The target is a toxin-activating lysine-acyltransferase from Pseudomonadota.

Target sequence: MNQKQLLDLGRISWLWQNSELHKEWQVGAMSRYVLPAVASNQYLIIEHEGTPVAYCSWALFDEQAESEYVVDPASLSPQRWNCGERLWFIDWISPFNPRFTWMLRAELNNRFPGYLARAMRVKKTTDKARIASFSGKGLSREESHALRRQYFADMVEGVQEVQQAGADINVHTISG

Starting nanobody, numbered sequentially along the chain: EVQLVESGGGLVQAGGSLRLSCVASGITFKDFHIAWYRQPPGNERDWVATIGSSRIVYADSVKGRFTVSRDNAKNTLYLQMNSLEPEDTATYYCWDILRDIWGQGTLVTVSS

A model of the two together, with the target as the first chain:
């Protein structure tokens, strides 16, 4: 851990405590969901007037890592954070003002204009996961639709293979 | 430490072609997610293309005219620019999008 990484961990921890989703999480959860992103520089912090106001981390999965993550988000290991080109937002914190969410989205579109990103969302009442998609601004409507269809088909097949291998689908969110 | 160095810029007449290079050091190419950006004089940086491990995506303004390729043995990314127009005049940068590392840029001037 260098000084910049340690400073950024402090910024992320401060955002975690200000997030209704994250504030009750154990510090140990950071070893799975924060430290690998910081170590691989796969995160973005938005500051406003010197204060951290938003944070996002991401992974780039191959087909297999994507399927295993969808089945069990707690299966995410450091080696899988950059093993392909299927972009997933792993953690997303913007607890203050909607404008900071827009700033984060703008920066991510600047970083990933040619990507179709996805994120896991979990409903508390059902423990079922829902997958949201975000088209990069550089994708045409046709390209985005083609990627959505391809990725959906690949994911359905991959999840079935993981389930046939005896893995249960566990809904693990960053909310713990 | 990852470093990116662009080269191959220069003066070219409209309708001409130019090939830019981006040489990467401190990383293997299979871990690379690199974008080409350009900054026209006095304007904001515009996205040109992104190359990942298996997929290349182009901005609409350059589709059909620009082609990205790579040489893994040389750790080099290429931008082949054909049918150049004066509006393609810009400083061209390569950007490691994971590590947020930019090259210093190479100037392309397209004269009418």
């Amino acid at each position: 851990m260098n000084q910049k990484q340690l400073l950024d961990l402090g910024r992320i921890s401060w955002l975690w405590q200000n997030s209704e989703l994250h504030k009750e999480w154990q510090v140990g959860a950071m070893s799975r969901y924060v430290l690998p992103a910081v170590a691989s520089n796969q995160y973005l912090i938005i500051e406003h007037e010197g204060t951290p106001v938003a944070y996002c981390s991401w992974a780039l999965f191959d087909e297999q890592a994507e399927s295993e993550y969808v089945v069990d988000p707690a299966s995410l290991s450091p080696q899988r954070w950059n093993c392909g080109e299927r972009l997933w937002f792993i953690d997303w914190i913007s607890p203050f003002n909607p404008r900071f969410t827009w700033m984060l989205r703008a920066e991510l579109n600047n970083r990933f204009p040619g990507y179709l990103a996805r994120a896991m969302r979990v409903k508390k009442t059902t423990d079922k996961a829902r997958i949201a998609s975000f088209s990069g601004k550089g994708l045409s409507r046709e390209e985005s639709h083609a990627l959505r269809r391809q990725y959906f088909a690949d994911m359905v097949e991959g999840v079935q293979e993981v389930q046939q291998a005896g893995a249960d689908i566990n809904v693990h969110t960053i909310s713990g | 430490e990852v470093q990116l160095v662009e080269s191959g810029g220069g003066l070219v007449q409209a309708g001409g072609s130019l090939r830019l290079s981006c040489v990467a050091s401190g990383i293997t190419f299979k871990d690379f997610h690199i974008a080409w950006y350009r900054q026209p004089p006095g304007n904001e940086r515009d996205w040109v293309a992104t190359i990942g491990s298996s997929r290349i995506v182009y901005a609409d303004s350059v589709k059909g005219r620009f082609t990205v390729s790579r040489d893994n043995a040389k750790n080099t990314l290429y931008l082949q620019m054909n049918s150049l127009e004066p509006e393609d005049t810009a400083t061209y940068y390569c950007w490691d999008i994971l590590r947020d590392i930019w090259g210093q840029g190479t100037l392309v001037t397209v004269s009418s």

Every structure here is computed, and every effect on binding is a prediction drawn from those models rather than a measurement.

We begin with D100Y in the binder's CDR3, and the modelled interface deteriorates. The aspartate forms a salt bridge with the target's R111. Tyrosine still lies against that arginine but cannot pair with its charge, and binder R99 loses a backbone hydrogen bond to target N41. We keep the parent.

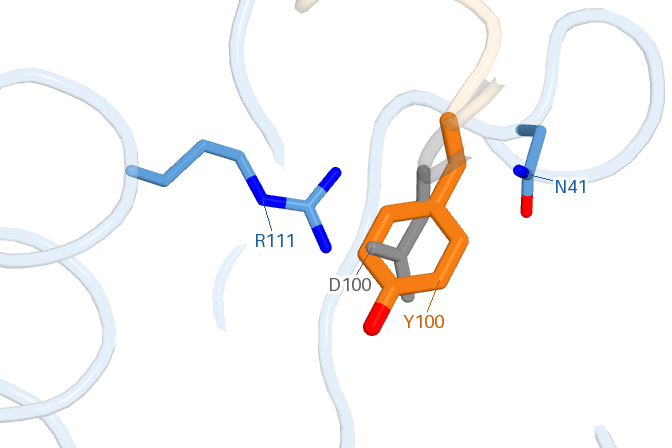
D100Y beside target N41 and R111, with the old side chain in gray, the new one in orange and target residues in blue. Only one of the repeated predictions is pictured each time, with dashes for its possible hydrogen bonds; a bond that most other predictions lack is treated as absent in the text.

The next edit, L98V, also in CDR3, is predicted to improve binding. Leucine rests on the target's L60, whereas the shorter valine meets target Q42. That swap does not readily explain the gain, but V98 is carried forward in the new parent.

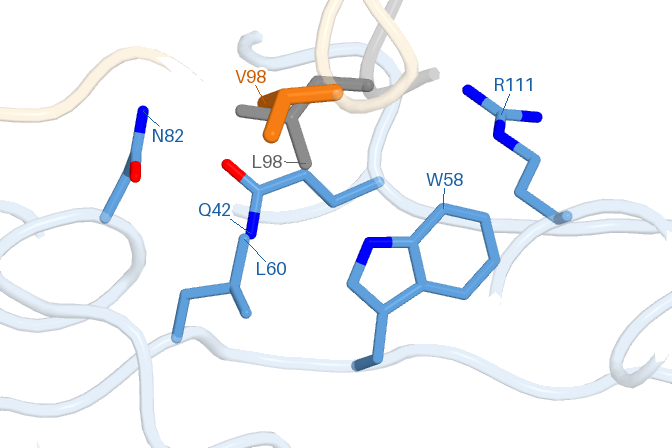
L98V among target Q42, L60 and R111.

In CDR2, R55A gives a large predicted loss. The parent's arginine reaches both the backbone of target G114, where it makes a hydrogen bond, and L147 on a target helix. Alanine is too short for either job, and the complex can no longer be modelled with confidence.

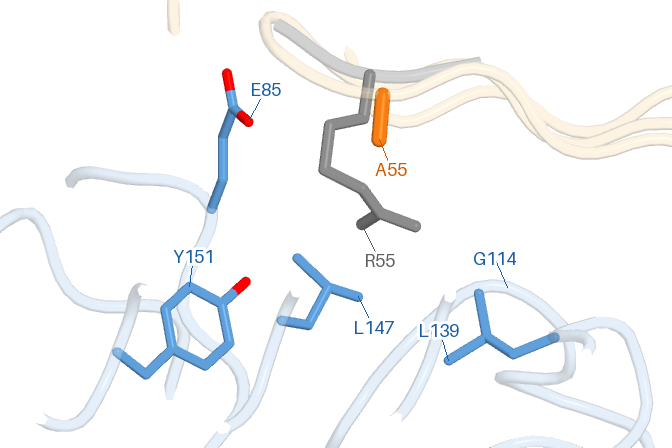
R55A with target G114 and L147.

Back in CDR3, D100L ranks far worse. Leucine touches target W58 as well as R111, and other contacts appear, but binder I97 loses its backbone hydrogen bond to R111. The hydrophobic side chain may be nudging the loop out of position.

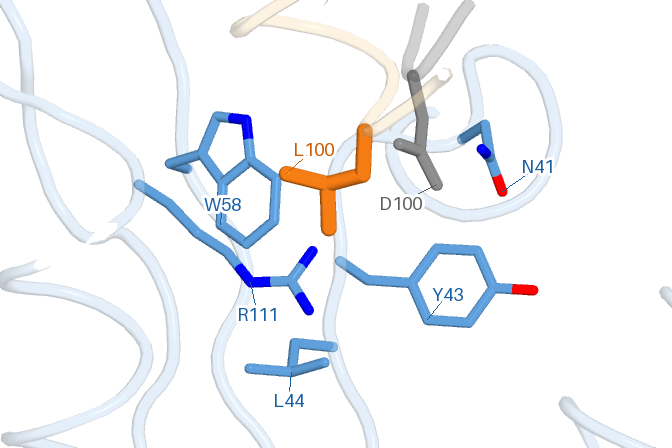
D100L near target W58 and R111.

With H33Q in CDR1, the design is expected to be a weaker binder. Glutamine preserves histidine's hydrogen bonds to target Y115 and the G84 backbone, but gives up the packing against target L60. Binder R99's bond to target N41 also goes. Matching the polar contacts alone appears insufficient.

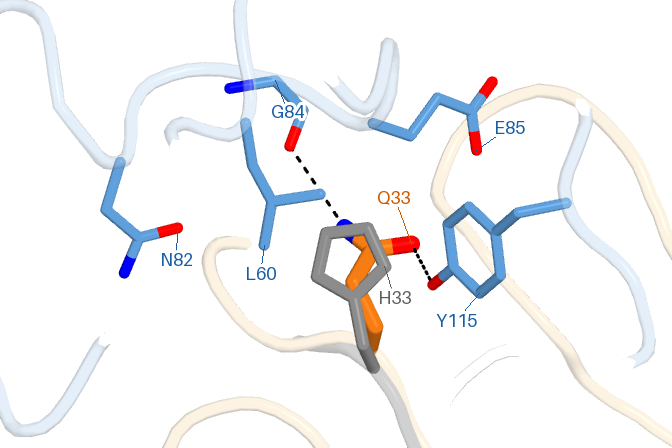
H33Q surrounded by target L60, G84, E85 and Y115.

Another round at this position, H33Y, is predicted to impair binding severely. No reliable placement of the binder emerges, so there are no new contacts to inspect. Histidine nestles among target L60, G84, E85 and Y115, and the longer tyrosine plausibly does not fit.

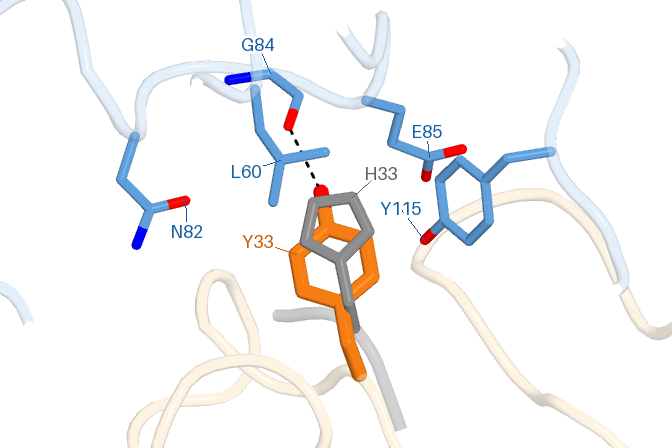
H33Y with target L60, G84, E85 and Y115.

Now comes S53I in CDR2, and the modelled interface improves. Serine hydrogen-bonds to target E85 through both its side chain and its backbone. Isoleucine retains the backbone bond and covers target G84 and E85, packing that seems to outweigh the lost hydroxyl. The parent now carries V98 and I53.

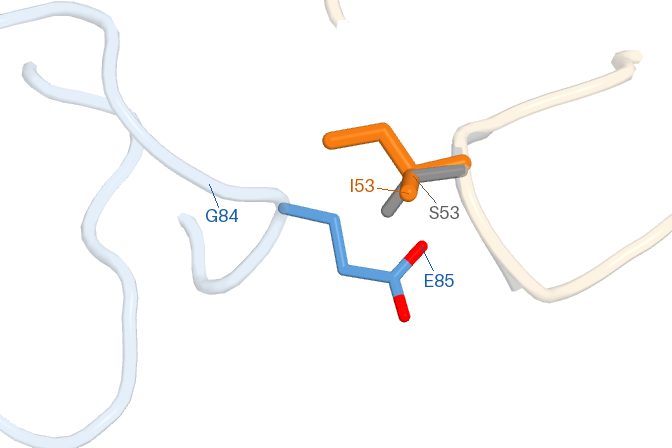
S53I against target G84 and E85.

F29V, in CDR1, leaves the ranking essentially unchanged. Neither side chain makes a lasting contact with the target, which fits that result, and we stay with phenylalanine.

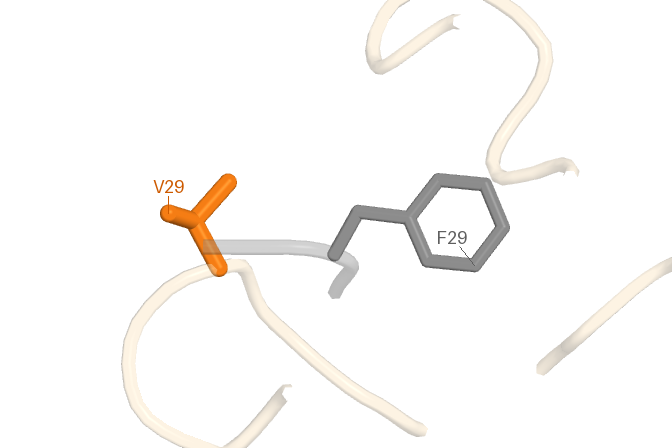
F29V, with no target residue close enough to be drawn.

The CDR2 edit V57Y brings a large predicted loss. Valine simply sits against target G114. Tyrosine adds contact with target L139 and a hydrogen bond to the G114 backbone, while binder R55 loses its own bond to that backbone. The newcomer may be displacing a more valuable interaction.

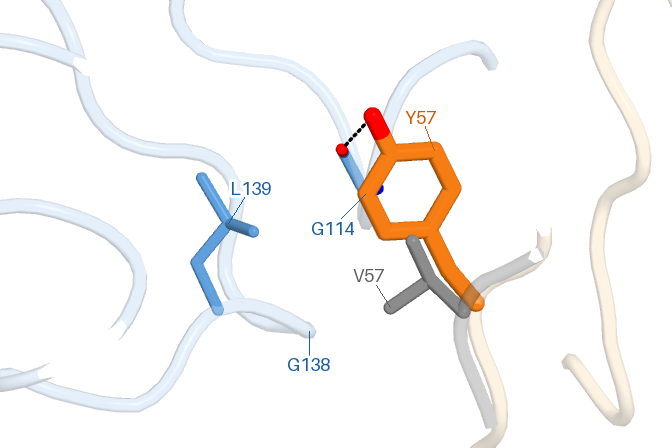
V57Y near target G114 and L139.

With G52L, still in CDR2, we get a large predicted gain. Glycine only grazes target E85 and Y115, whereas leucine settles against the Y115 ring, probably filling vacant space. Binder T50 shifts from Y115 to target P113, packing there and hydrogen-bonding to its backbone, and binder W95 also reaches P113. Binder Y37 loses its bond to the target's N110 backbone, and V98 lets go of target Q42. L52 joins V98 and I53 in the parent.

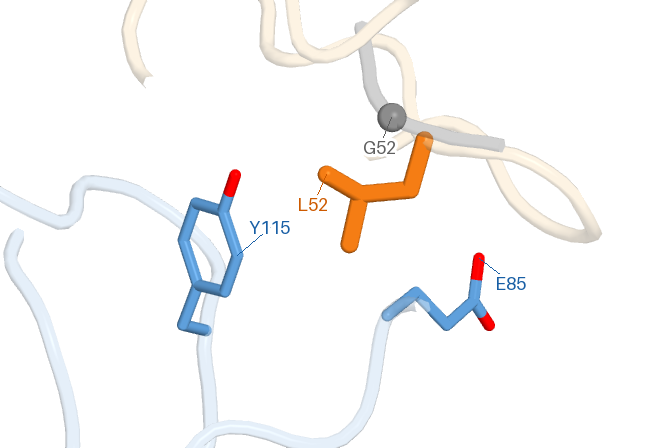
G52L beside target E85 and Y115.

Returning to binder position 55, R55F ranks far worse. Phenylalanine maintains the contact with target L147 and adds one with E85, but its ring cannot replace arginine's hydrogen bond to the target's G114 backbone. That missing bond is a likely cause.

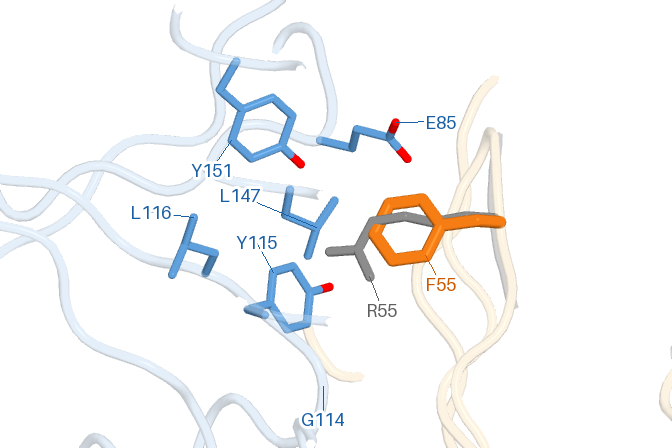
R55F with target E85, G114 and L147.

I97F in CDR3 makes the modelled interface deteriorate sharply. Phenylalanine, like isoleucine, lies against target F112 and Y115, but the backbone hydrogen bond to target R111 gives way to packing alone. Binder H33 loses its packing on Y115, and binder T50 separates from target P113. The ring seems too bulky for this arrangement.

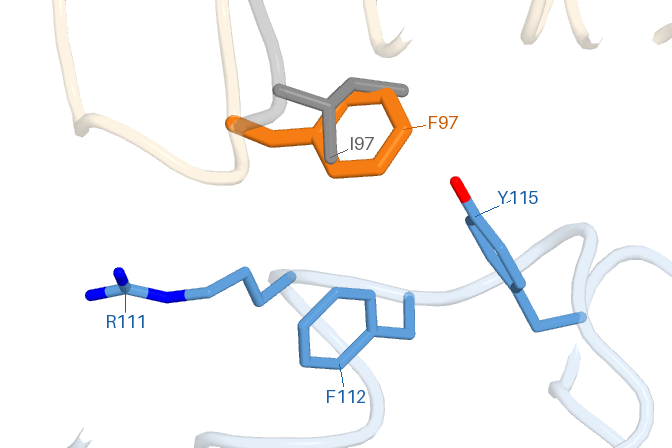
I97F against target R111, F112 and Y115.

After D100R, the design is expected to be a much weaker binder. In this parent the aspartate touches target R111 without a salt bridge. Arginine puts a second positive charge beside R111, and repulsion may explain why binder W95 comes away from target R111 and P113.

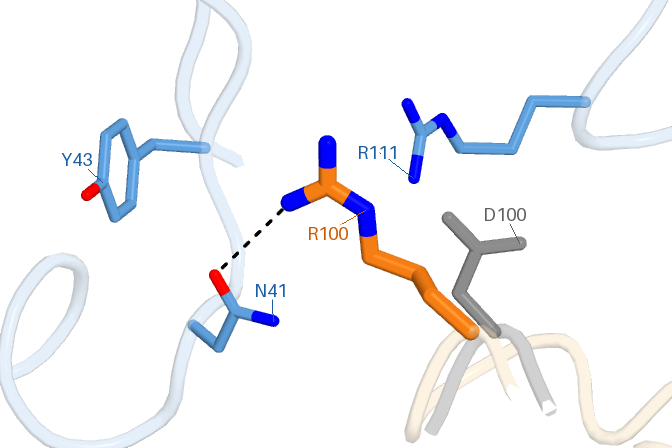
D100R next to target R111.

Removing that side chain with D100G is predicted to impair binding too, though less severely. Glycine scarcely reaches target R111 or N41, and despite new contacts elsewhere, binder T50 and W95 both leave target P113. Aspartate may help hold CDR3 in place even without a salt bridge.

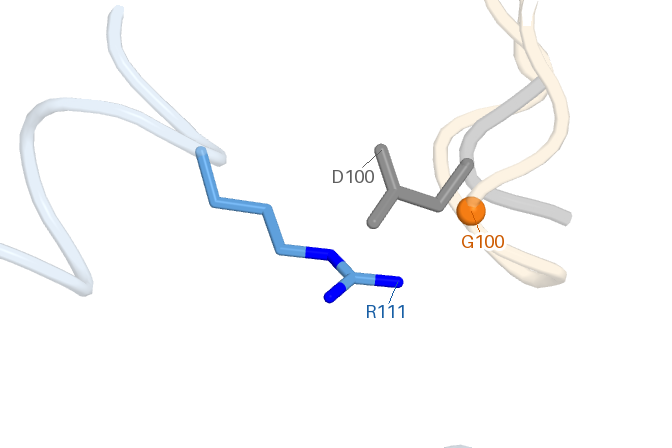
D100G with target R111.

With R55Y, the design ranks about level with the parent. Tyrosine reproduces both of arginine's contacts, the hydrogen bond to the target's G114 backbone and the packing on L147. Set beside phenylalanine, which lacks only the hydroxyl, this suggests that the bond matters more than the charge. We retain arginine.

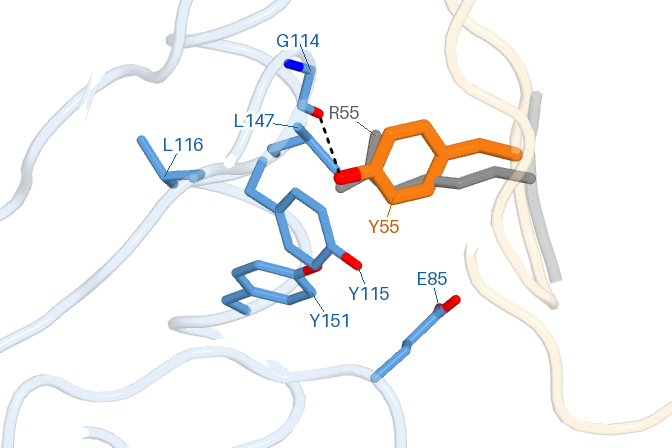
R55Y with target G114 and L147.

The best design overall therefore combines L98V, S53I and G52L. It ranks far better than the starting nanobody, and its interface is predicted with confidence.

Final sequence: EVQLVESGGGLVQAGGSLRLSCVASGITFKDFHIAWYRQPPGNERDWVATILISRIVYADSVKGRFTVSRDNAKNTLYLQMNSLEPEDTATYYCWDIVRDIWGQGTLVTVSS

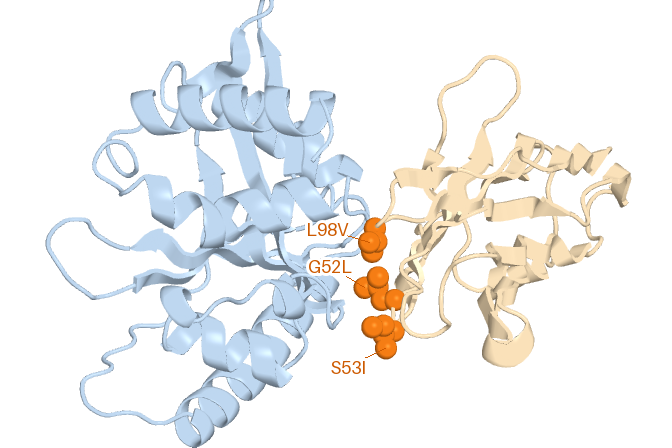
The whole final complex, with the target in pale blue, the binder in pale orange and the side chains that differ from the start as orange spheres.

So what does this target want? The predictions favor a binder fitted closely to the target's R111 to Y115 stretch and the neighboring G84 and E85. On the binder, that means leucine at 52 against target Y115, isoleucine at 53 over target G84 and E85, and histidine at 33 for both packing and hydrogen bonds. Position 55 calls for a long hydrogen-bond donor, arginine or tyrosine, spanning target G114 and L147. In CDR3, the models favor isoleucine at 97, aspartate at 100 beside target R111, and valine at 98, although that valine has no steady contact in the final complex.

Several unedited binder residues also carry the modelled interface. Y37, W47, T50 and W95 gather around target P113, S54 hydrogen-bonds to target E85, and K63 forms a salt bridge with target E143.

The predictions argue against larger aromatic side chains at binder positions 33, 57 and 97, against losing the donor at 55, and against replacing D100, especially with leucine or a positive charge. Added bulk is favored where it appears to fill a gap, and disfavored where it costs an existing backbone hydrogen bond to target R111 or G114.